The target was an ester cyclase from Bacteroidota.

Target sequence: MKKPLLYLLPLASILWSCGGHDPEHDKMMAEHRTMLAADSARHAGMEQMKQAAQRFYDMWMAGKTDGMEEIVGEKFMSHNPIPGITSTGIQQLKDMIALSSSTFTENKVEDMNMTADGDRVIAHYRWKAVNTGSMGEGMPATNKPIDVYSVDILRFENGKVVEHWGYLEEMKMMQQLGMMPGEDPAAKH

Starting nanobody, numbered sequentially along the chain: QVQLQESGGGLVQPGGSLRLSCAASGFELLQAFKSWVRQAPGEGREWVSTIKRRRNQTYYADSVEGRFTIARDNVKNTLYLLMDSLKSDDTAVYYCARPWGGGGGVLRYYWGQGTQVTVSS

Predicted complex (target, then binder):
């Protein structure tokens, strides 16, 4: 059975219909508007996730956890377990921030670049700080600065961070803290 | 939870050899690089050696290169430091160490309790 004759009408019939609506055209235009609205909503959602991610890092770098429930879900989980932190959920994050604040001061985030896709934000940024607290038993503060890049992945549910993966330049950091010699072969002479 | 436990230290004469072991639990050695550091009396900690995921990526302090060998056994989840041609300057407490961080300004070094190496005539 062929489709409706509207697609097969002669040219004269098309001209006769110029005062009326083409139902197939109207349907196509409605579908287009729906796609544009969905695309616009997707972009707005990604920008909102980036704004929540920026607030997440601002609070972390300031060592502040009050109000973190506004941007972090109760069932938060970091996939980078921190030895000595056995808490779960948002309390795991609060304990991680407390540990960071006790170890590093003068925290700064520079060169922040965020990419949002789906329910995730990838944050690539430069972390600068000074090691003014102990980094563990038998490891007193070095009072040395660090300047390293980190890449984090944040997953969102209902506008809140619920999962975290983090990776940083660990070897470079060890070198900056005096735990290893520099990377430059000429500097090793 | 992550735990590191060093062993194999002792008293040895100059020119002697020792094998240090570090048993690790709570993480796989394959996931990140591992290091040996040492602390002589009255001094800060000095980096000795690092092994990354692959064995062909080993690094040594100039003071120990050619004399020390870092190795790992992924089945036993154990890190080794083979020390040859020991000198009195090698006297220290030796620690296996791993930086562990979640990004975002959190980093903690995990150390065992250390094992004493004493090189004396």
């Amino acid at each position: 059975m062929k489709k409706p004759l509207l697609y097969l009408l002669p040219l004269a019939s098309i001209l006769w219909s110029c005062g009326g609506h083409d139902p197939e055209h109207d349907k196509m235009m409605a579908e287009h508007r729906t796609m544009l609205a969905a695309d616009s909503a997707r972009h707005a959602g990604m920008e909102q996730m980036k704004q929540a991610a920026q607030r997440f890092y601002d609070m972390w770098m300031a060592g502040k956890t009050d109000g973190m429930e506004e941007i972090v879900g109760e069932k938060f989980m970091s996939h980078n377990p921190i030895p000595g932190i056995t808490s779960t959920g948002i309390q795991q994050l609060k304990d991680m921030i407390a540990l960071s604040s006790s170890t590093f001061t003068e925290n700064k985030v520079e060169d922040m670049n965020m990419t949002a896709d789906g329910d995730r934000v990838i944050a690539h940024y430069r972390w600068k700080a000074v090691n003014t607290g102990s980094m563990g038993e038998g490891m007193p503060a070095t009072n040395k600065p660090i300047d390293v890049y980190s890449v984090d992945i944040l997953r969102f549910e209902n506008g809140k961070v619920v999962e975290h993966w983090g990776y940083l330049e660990e070897m470079k950091m060890m070198q900056q803290l005096g735990m290893m010699p520099g990377e430059d072969p000429a500097a090793k002479h | 939870q992550v735990q590191l436990q060093e062993s194999g230290g002792g008293l040895v004469q100059p020119g002697g050899s020792l094998r240090l072991s570090c048993a690790a639990s709570g993480f796989e050695l394959l996931q990140a690089f591992k290091s040996w550091v040492r602390q002589a009396p009255g001094e800060g900690r000095e980096w000795v050696s690092t092994i990354k995921r692959r064995r062909n990526q080993t690094y040594y302090a100039d003071s120990v290169e050619g004399r020390f060998t870092i190795a790992r056994d992924n089945v036993k989840n154990t890190l080794y430091l083979l020390m040859d041609s020991l000198k009195s300057d090698d006297t220290a407490v030796y620690y296996c160490a791993r930086p562990w961080g979640g990004g975002g300004g959190v980093l903690r070094y995990y150390w065992g309790q250390g094992t004493q190496v004493t090189v004396s005539s």

All complexes were modelled, and every binding outcome was a prediction drawn from them rather than a measurement.

Round 1 tested Ser35Leu + Gly101Leu. Binder Ser35, in CDR1, had grazed target Met174, and Gly101, in CDR3, had made faint contact with target Asn80, Gly166 and Glu170. Here the pair kept predicted binding steady, and the starting design remained the baseline. Leu35 settled against target Met174 and Leu101 against Glu170 and Met173. Elsewhere, binder Trp47 gained a hydrogen bond to the target Met179 backbone while binder Gly104 lost one to target Tyr125, so gains and losses may have cancelled.

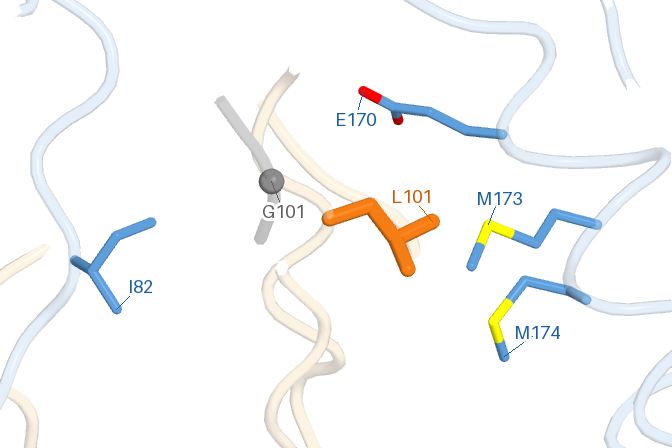
Gly101Leu, with the old residue in gray, the new side chain in orange, and target Ile82, Glu170, Met173 and Met174 in blue. These views use one predicted model apiece and draw its polar contacts as dashes; the discussion ignores those that don't recur across predictions.

Round 2 tested Ser35Arg + Trp100Tyr. Ser35 had lain near target Met174, while Trp100, in CDR3, had covered target Pro81, Ile82 and Pro83 and hydrogen-bonded to the Pro81 backbone. Carrying both mutations, the modelled complex appeared less stable than the baseline, and they were dropped. No reliable binding arrangement emerged. A charge beside methionine or a smaller ring on the target loop could have been responsible, but the two were not separated.

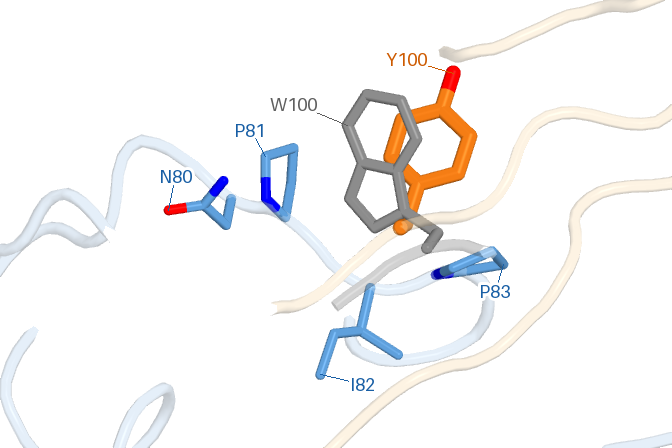
Trp100Tyr beside target Asn80, Pro81, Ile82 and Pro83.

Round 3 tested Gly103Pro in CDR3, where the glycine had brushed target Trp60, Tyr125, Ser150, Asp152 and Gly166. Under this mutation, the interface was predicted to weaken, and the baseline stood. The nanobody could not be placed with confidence, leaving no contacts to explain the result. Proline restricts the backbone, which may not have suited the loop in this particular sequence.

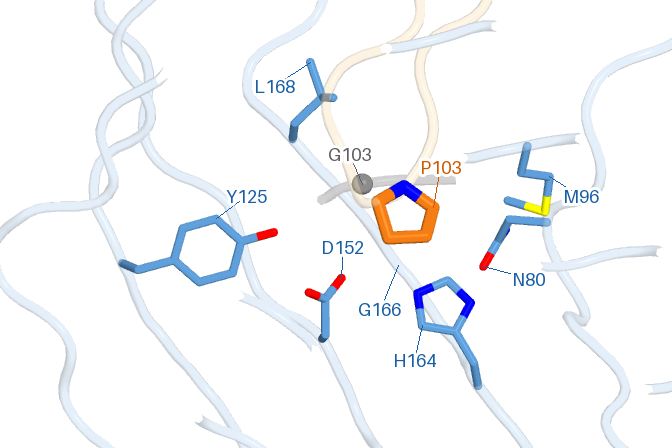
Gly103Pro among target residues including Asn80, Met96, Tyr125 and His164.

Round 4 tested Gly105Val in CDR3, where the glycine backbone had hydrogen-bonded to target Ser100. With valine in place, predicted binding was about the same as for the baseline, and the mutation was not kept. Val105 retained that bond and met target Trp60, Met61 and Trp127, but neighbouring binder Gly104 lost its backbone hydrogen bonds to target Trp60 and Tyr125. The added nonpolar contact may only have repaid that loss.

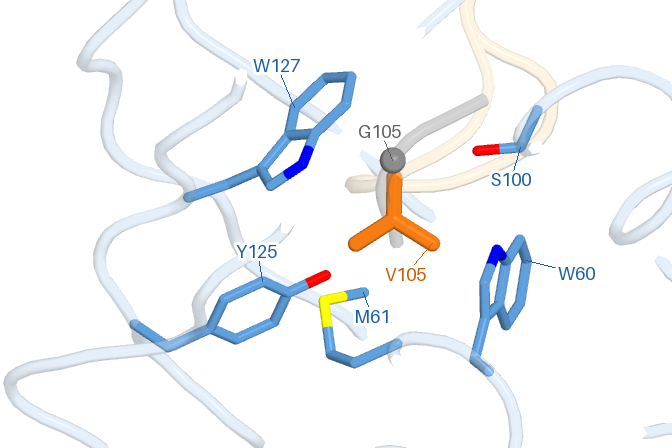
Gly105Val with target Trp60, Met61, Ser100, Tyr125 and Trp127.

Round 5 tested Pro99Lys, near the start of CDR3, where the proline had rested against target Met174. When lysine was introduced, the computed verdict for binding was impairment, so proline stayed. The model gave no dependable geometry for the complex. A long, charged side chain was plausibly a poor substitute for a compact ring that both met methionine and constrained the base of the loop.

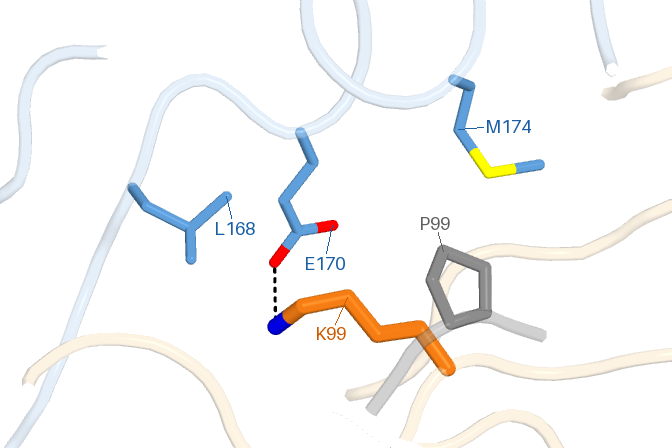
Pro99Lys near target Leu168, Glu170 and Met174.

Round 6 tested Gly104Leu in CDR3. The glycine had formed backbone hydrogen bonds to target Trp60 and Tyr125. Here the mutation raised predicted binding and entered the baseline. Leu104 reached target Phe56 and His164, and its backbone bonded to Trp60 and Ser100. Binder framework Arg45 gained a backbone hydrogen bond with target Gly138, although binder Trp100 slipped off target Ile82. Leucine probably filled an aromatic-lined space that glycine had left empty, while still allowing the backbone to anchor.

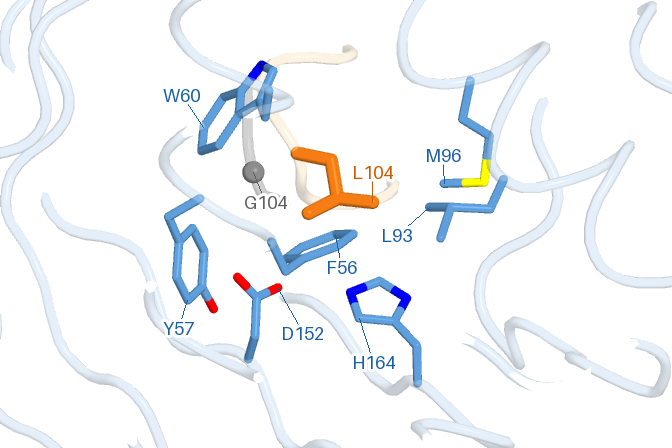
Gly104Leu among target residues including Phe56, Tyr57, Trp60 and His164.

Round 7 tested Arg108Tyr in CDR3. The arginine had lain along target Ile82, Pro83, Leu99 and Met135 and hydrogen-bonded to Thr103. Carrying tyrosine, the modelled complex appeared less stable than the baseline, and arginine was retained. Tyr108 touched target Pro83, Met135 and Gly136, and binder Tyr109 picked up target Met179, but the links from position 108 to target Ile82, Leu99 and Thr103 were gone. A rigid ring apparently followed this surface less well than a long, flexible chain.

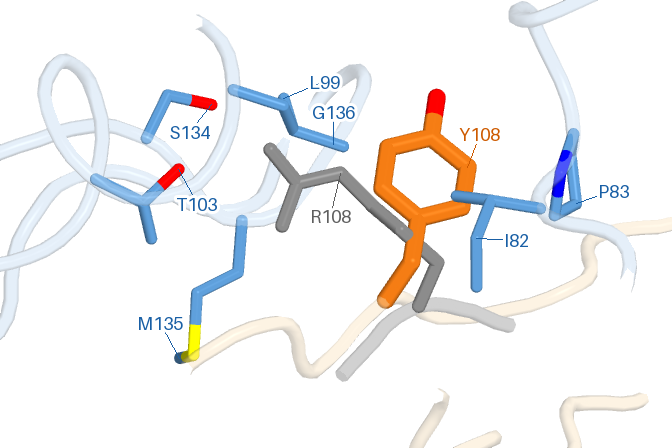
Arg108Tyr with target residues including Pro83, Leu99, Thr103 and Met135.

Round 8 tested Gly101Phe. In the baseline, this glycine had made a backbone hydrogen bond to target Glu170. Under the mutation, the predicted interface became stronger, and Phe101 was carried forward with Leu104. The ring lay against target Leu168, Glu170, Met173 and Met174. Binder Arg53 formed a salt bridge with target Glu170, and binder Val2 and Trp100 gained contact with target Pro83, at the cost of the binder Arg45 bond and the contact of Trp100 with target Asn80. The broad ring likely covered this largely nonpolar patch well. Leucine here had brought no gain, but its partner mutation and different baseline prevented a direct comparison.

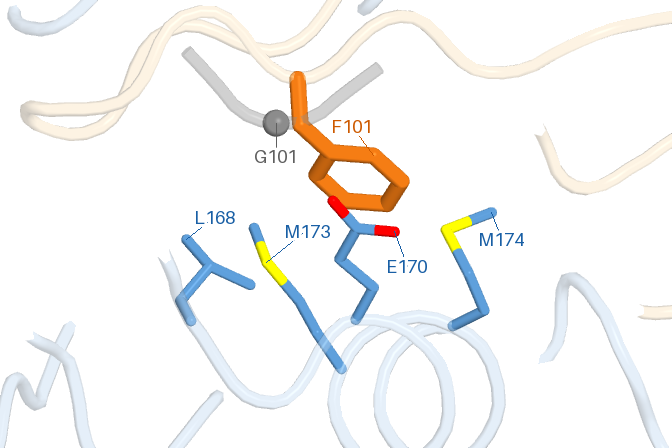
Gly101Phe with target Leu168, Glu170, Met173 and Met174.

Round 9 tested Lys52Ser + Gly103Pro. Lys52, in CDR2, had leaned on target Met171, and Gly103 had only skimmed target Asn80, Met96 and His164. With both mutations in place, predicted binding was stronger than for the baseline, and both were adopted. Ser52 made no consistent target contact, whereas Pro103 fitted closely against the residues the glycine had skimmed. Binder Leu104 exchanged target His164 for Ile97, and binder Val106 gained target Leu99 and Ser100. Binder Phe33 left target Glu170, and binder Gly105 lost its bond to Ser100.

Proline alone had been unfavorable in round 3. It may have suited a loop now held by Phe101 and Leu104, or removing the lysine may have mattered; neither mutation could be credited separately.

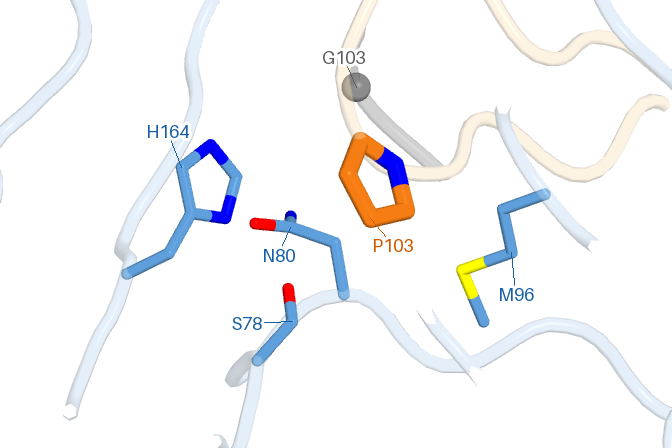
Gly103Pro with target Ser78, Asn80, Met96 and His164.

Round 10 tested Gly105Val on the new baseline, where the glycine had sat loosely by target Trp60, Ser100, Phe104 and Trp127. When valine was introduced, the computed verdict for binding was severe impairment, and glycine stayed. Val105 pressed against target Trp60, Ser100 and Trp127, while binder Leu104 lost target Ile97. That small change hardly explained so large a drop. Since the same mutation had been neutral in round 4, the bulkier, stiffer loop may have had less freedom to accommodate a branched residue.

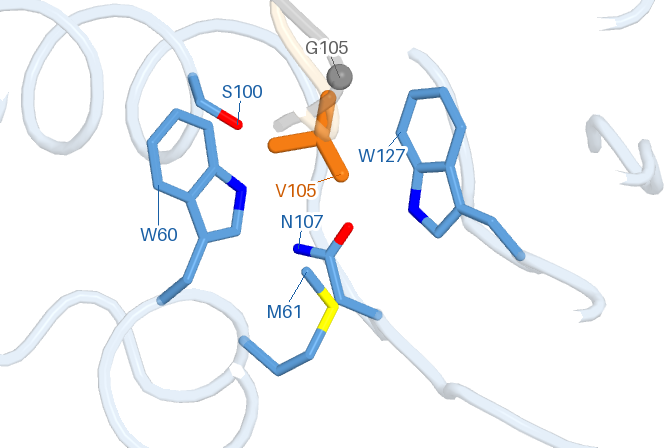
Gly105Val beside target Trp60, Met61, Ser100, Asn107 and Trp127.

Round 11 tested Tyr109Pro in CDR3. The tyrosine had shared a backbone-to-backbone hydrogen bond with target Met135 and contacted Met139 and Met179. Here the mutation sharply lowered predicted binding and was discarded. Pro109 kept only target Met139. Some contacts formed elsewhere, but binder Leu104 lost its bond to target Trp60, and binder Val106 left target Met96. Proline lacks both an amide hydrogen and an aromatic ring, so it probably compromised backbone pairing and methionine coverage together.

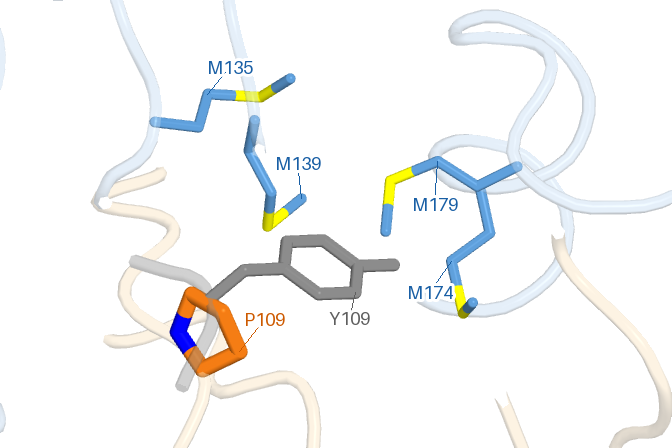
Tyr109Pro with target Met135, Met139, Met174 and Met179.

Round 12 tested Trp100Ser + Gly105Val. Trp100 had bonded to the target Pro81 backbone and covered Ile82 and Pro83, while Gly105 had been in light contact with target Trp60, Ser100, Phe104 and Trp127. Carrying the pair, the modelled complex appeared far less stable than the baseline, and neither was kept. Ser100 of the binder preserved the hydrogen bond and the Pro83 contact but missed Ile82, and Val105 met both target tryptophans. The valine alone had already been very costly, so the share due to serine was unclear.

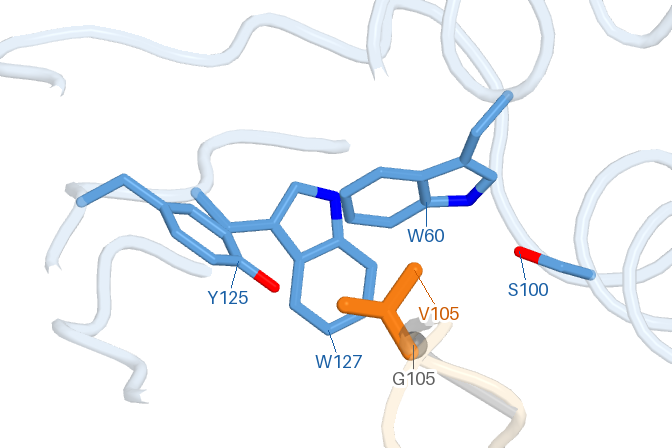
Gly105Val near target Trp60, Ser100, Tyr125 and Trp127.

Round 13 tested Tyr109Lys, again replacing the residue that had paired with the target Met135 backbone and touched Met139 and Met179. Under this mutation, the predicted interface became much weaker, and the baseline was unchanged. No trustworthy placement was obtained, so contacts could not be compared. Lysine, unlike proline, keeps its backbone amide hydrogen, which suggested that the tyrosine ring itself mattered among these methionines, or that a charge was unwelcome there.

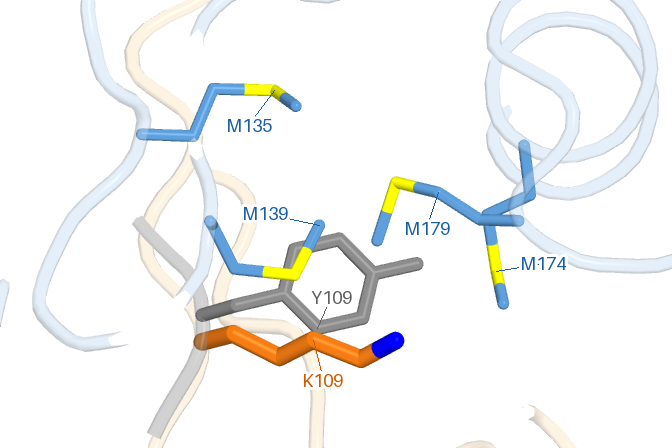
Tyr109Lys with target Met135, Met139, Met174 and Met179.

Round 14 tested Gly105Val + Arg108Gln. Gly105 had grazed the target surface around Trp60 and Trp127, and Arg108 had rested on target Leu99 and Met135. With the two in place, predicted binding was far weaker than for the baseline, and they were set aside. Gln108 kept those arginine contacts, and Val105 met both tryptophans and made a backbone bond to target Ser100. Binder Leu104, however, lost its own bond to Ser100 and its contact with target Ile97. The valine could have accounted for the drop, leaving the effect of glutamine unresolved.

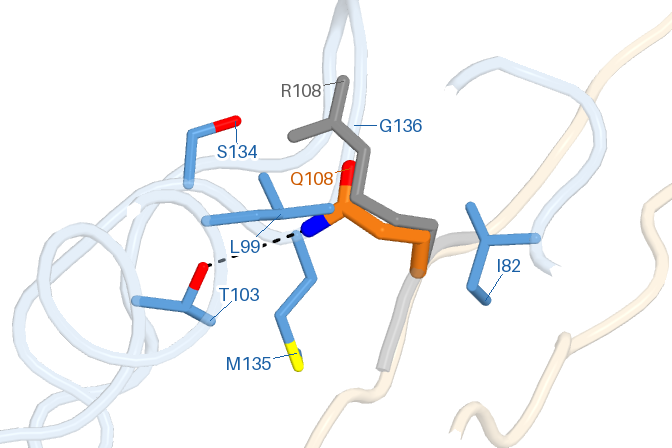
Arg108Gln among target residues including Ile82, Leu99, Thr103 and Met135.

Round 15 tested Phe33Val + Gly102Ala. Phe33, in CDR1, had lain against target Met171 and Met174, and Gly102, in CDR3, had just reached target Asn80 and Ile82. When both were introduced, the computed verdict for binding was impairment, and the baseline held. Val33 still touched both methionines, and Ala102 added only a glancing contact with target Met96. Small gains appeared along CDR3, while binder Tyr110 lost its hydrogen bond to the target Pro83 backbone. The contacts did not clearly explain the result or single out either mutation.

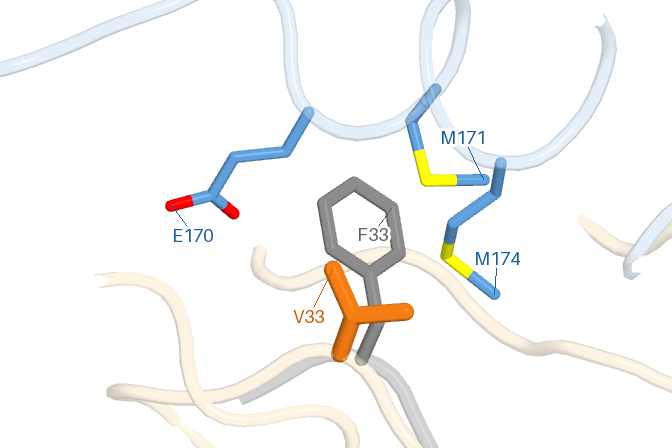
Phe33Val beside target Glu170, Met171 and Met174.

Round 16 tested Trp100Thr, replacing the tryptophan that had bonded to the target Pro81 backbone and spanned Ile82 and Pro83. Here the mutation lowered predicted binding and was not retained. Thr100 touched only Pro83. Binder Arg108 gained a hydrogen bond to target Thr103, but binder Val2, Val106 and Tyr109 lost their respective links to target Pro83, Met96 and Met135. The large indole seemed both to cover the target loop and to help position the rest of CDR3.

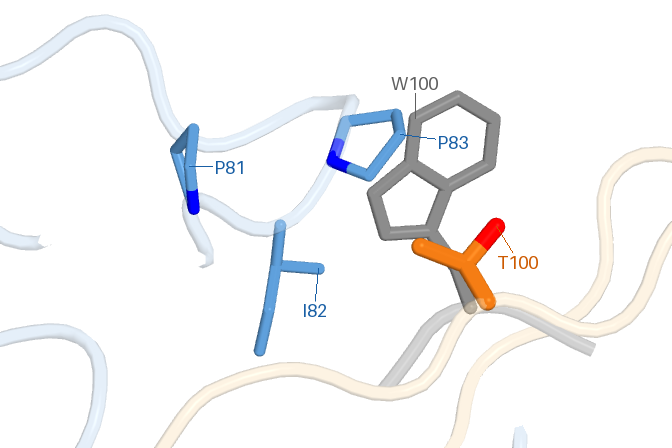
Trp100Thr with target Pro81, Ile82 and Pro83.

Round 17 tested Leu107Pro in CDR3, where the leucine had contacted target Met135 and Met173. Carrying proline, the modelled complex appeared much less stable than the baseline, so leucine stayed. Pro107 kept both methionines and added target Phe104. Despite some further gains, binder Leu104 lost its bond to target Trp60, and binder Trp100 and Val2 lost target Ile82 and Pro83, respectively. The penalty probably came from a distorted loop backbone, since the local contacts survived.

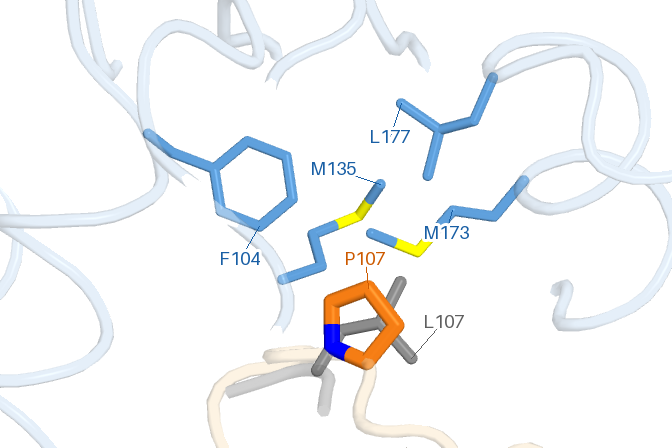
Leu107Pro with target Phe104, Met135, Met173 and Leu177.

The best design overall was the baseline set in round 9, carrying Lys52Ser + Gly101Phe + Gly103Pro + Gly104Leu. It was predicted to bind far better than the starting nanobody, with moderate confidence in the modelled interface.

Final sequence: QVQLQESGGGLVQPGGSLRLSCAASGFELLQAFKSWVRQAPGEGREWVSTISRRRNQTYYADSVEGRFTIARDNVKNTLYLLMDSLKSDDTAVYYCARPWFGPLGVLRYYWGQGTQVTVSS

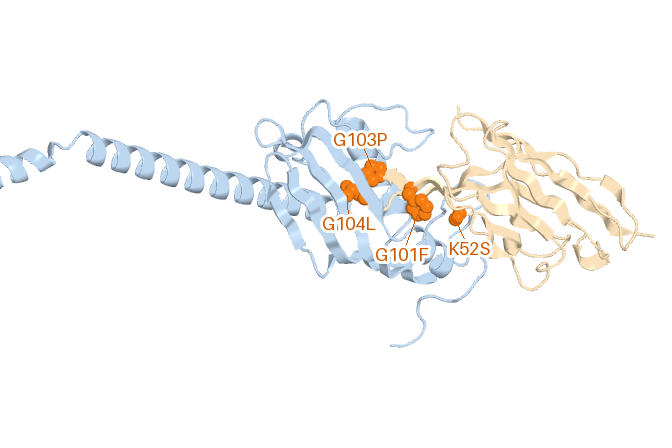
The whole final complex, with the target in pale blue, the binder in pale orange and the side chains that differ from the start as orange spheres.

Taken together, the predictions favored a largely nonpolar CDR3 fitted to the aromatic residues and methionines of the target and secured by backbone hydrogen bonds. The clearest gains came from leucine at binder position 104, against target Phe56, Trp60 and Ile97, and phenylalanine at 101, against target Leu168, Glu170 and Met174. Binder Pro103 was favored only together with Ser52, once those residues were present. The predictions also favored keeping binder Trp100 on the target loop from Pro81 to Pro83, compact Pro99 by target Met174, aliphatic Leu107 and aromatic Tyr109 among the target methionines, and flexible Arg108 across target Leu99 and Met135. Outside CDR3, binder Phe33, Trp47 and Tyr59 covered further methionines, and Arg53 paired with target Glu170.

On the binder, the predictions argued against lysine at 99 or 109, proline at 107 or 109, tyrosine at 108, a small residue at 100, and valine in place of Gly105 once the surrounding loop had been filled out. Extra contact at one position was often not enough when a neighbouring residue lost its hold.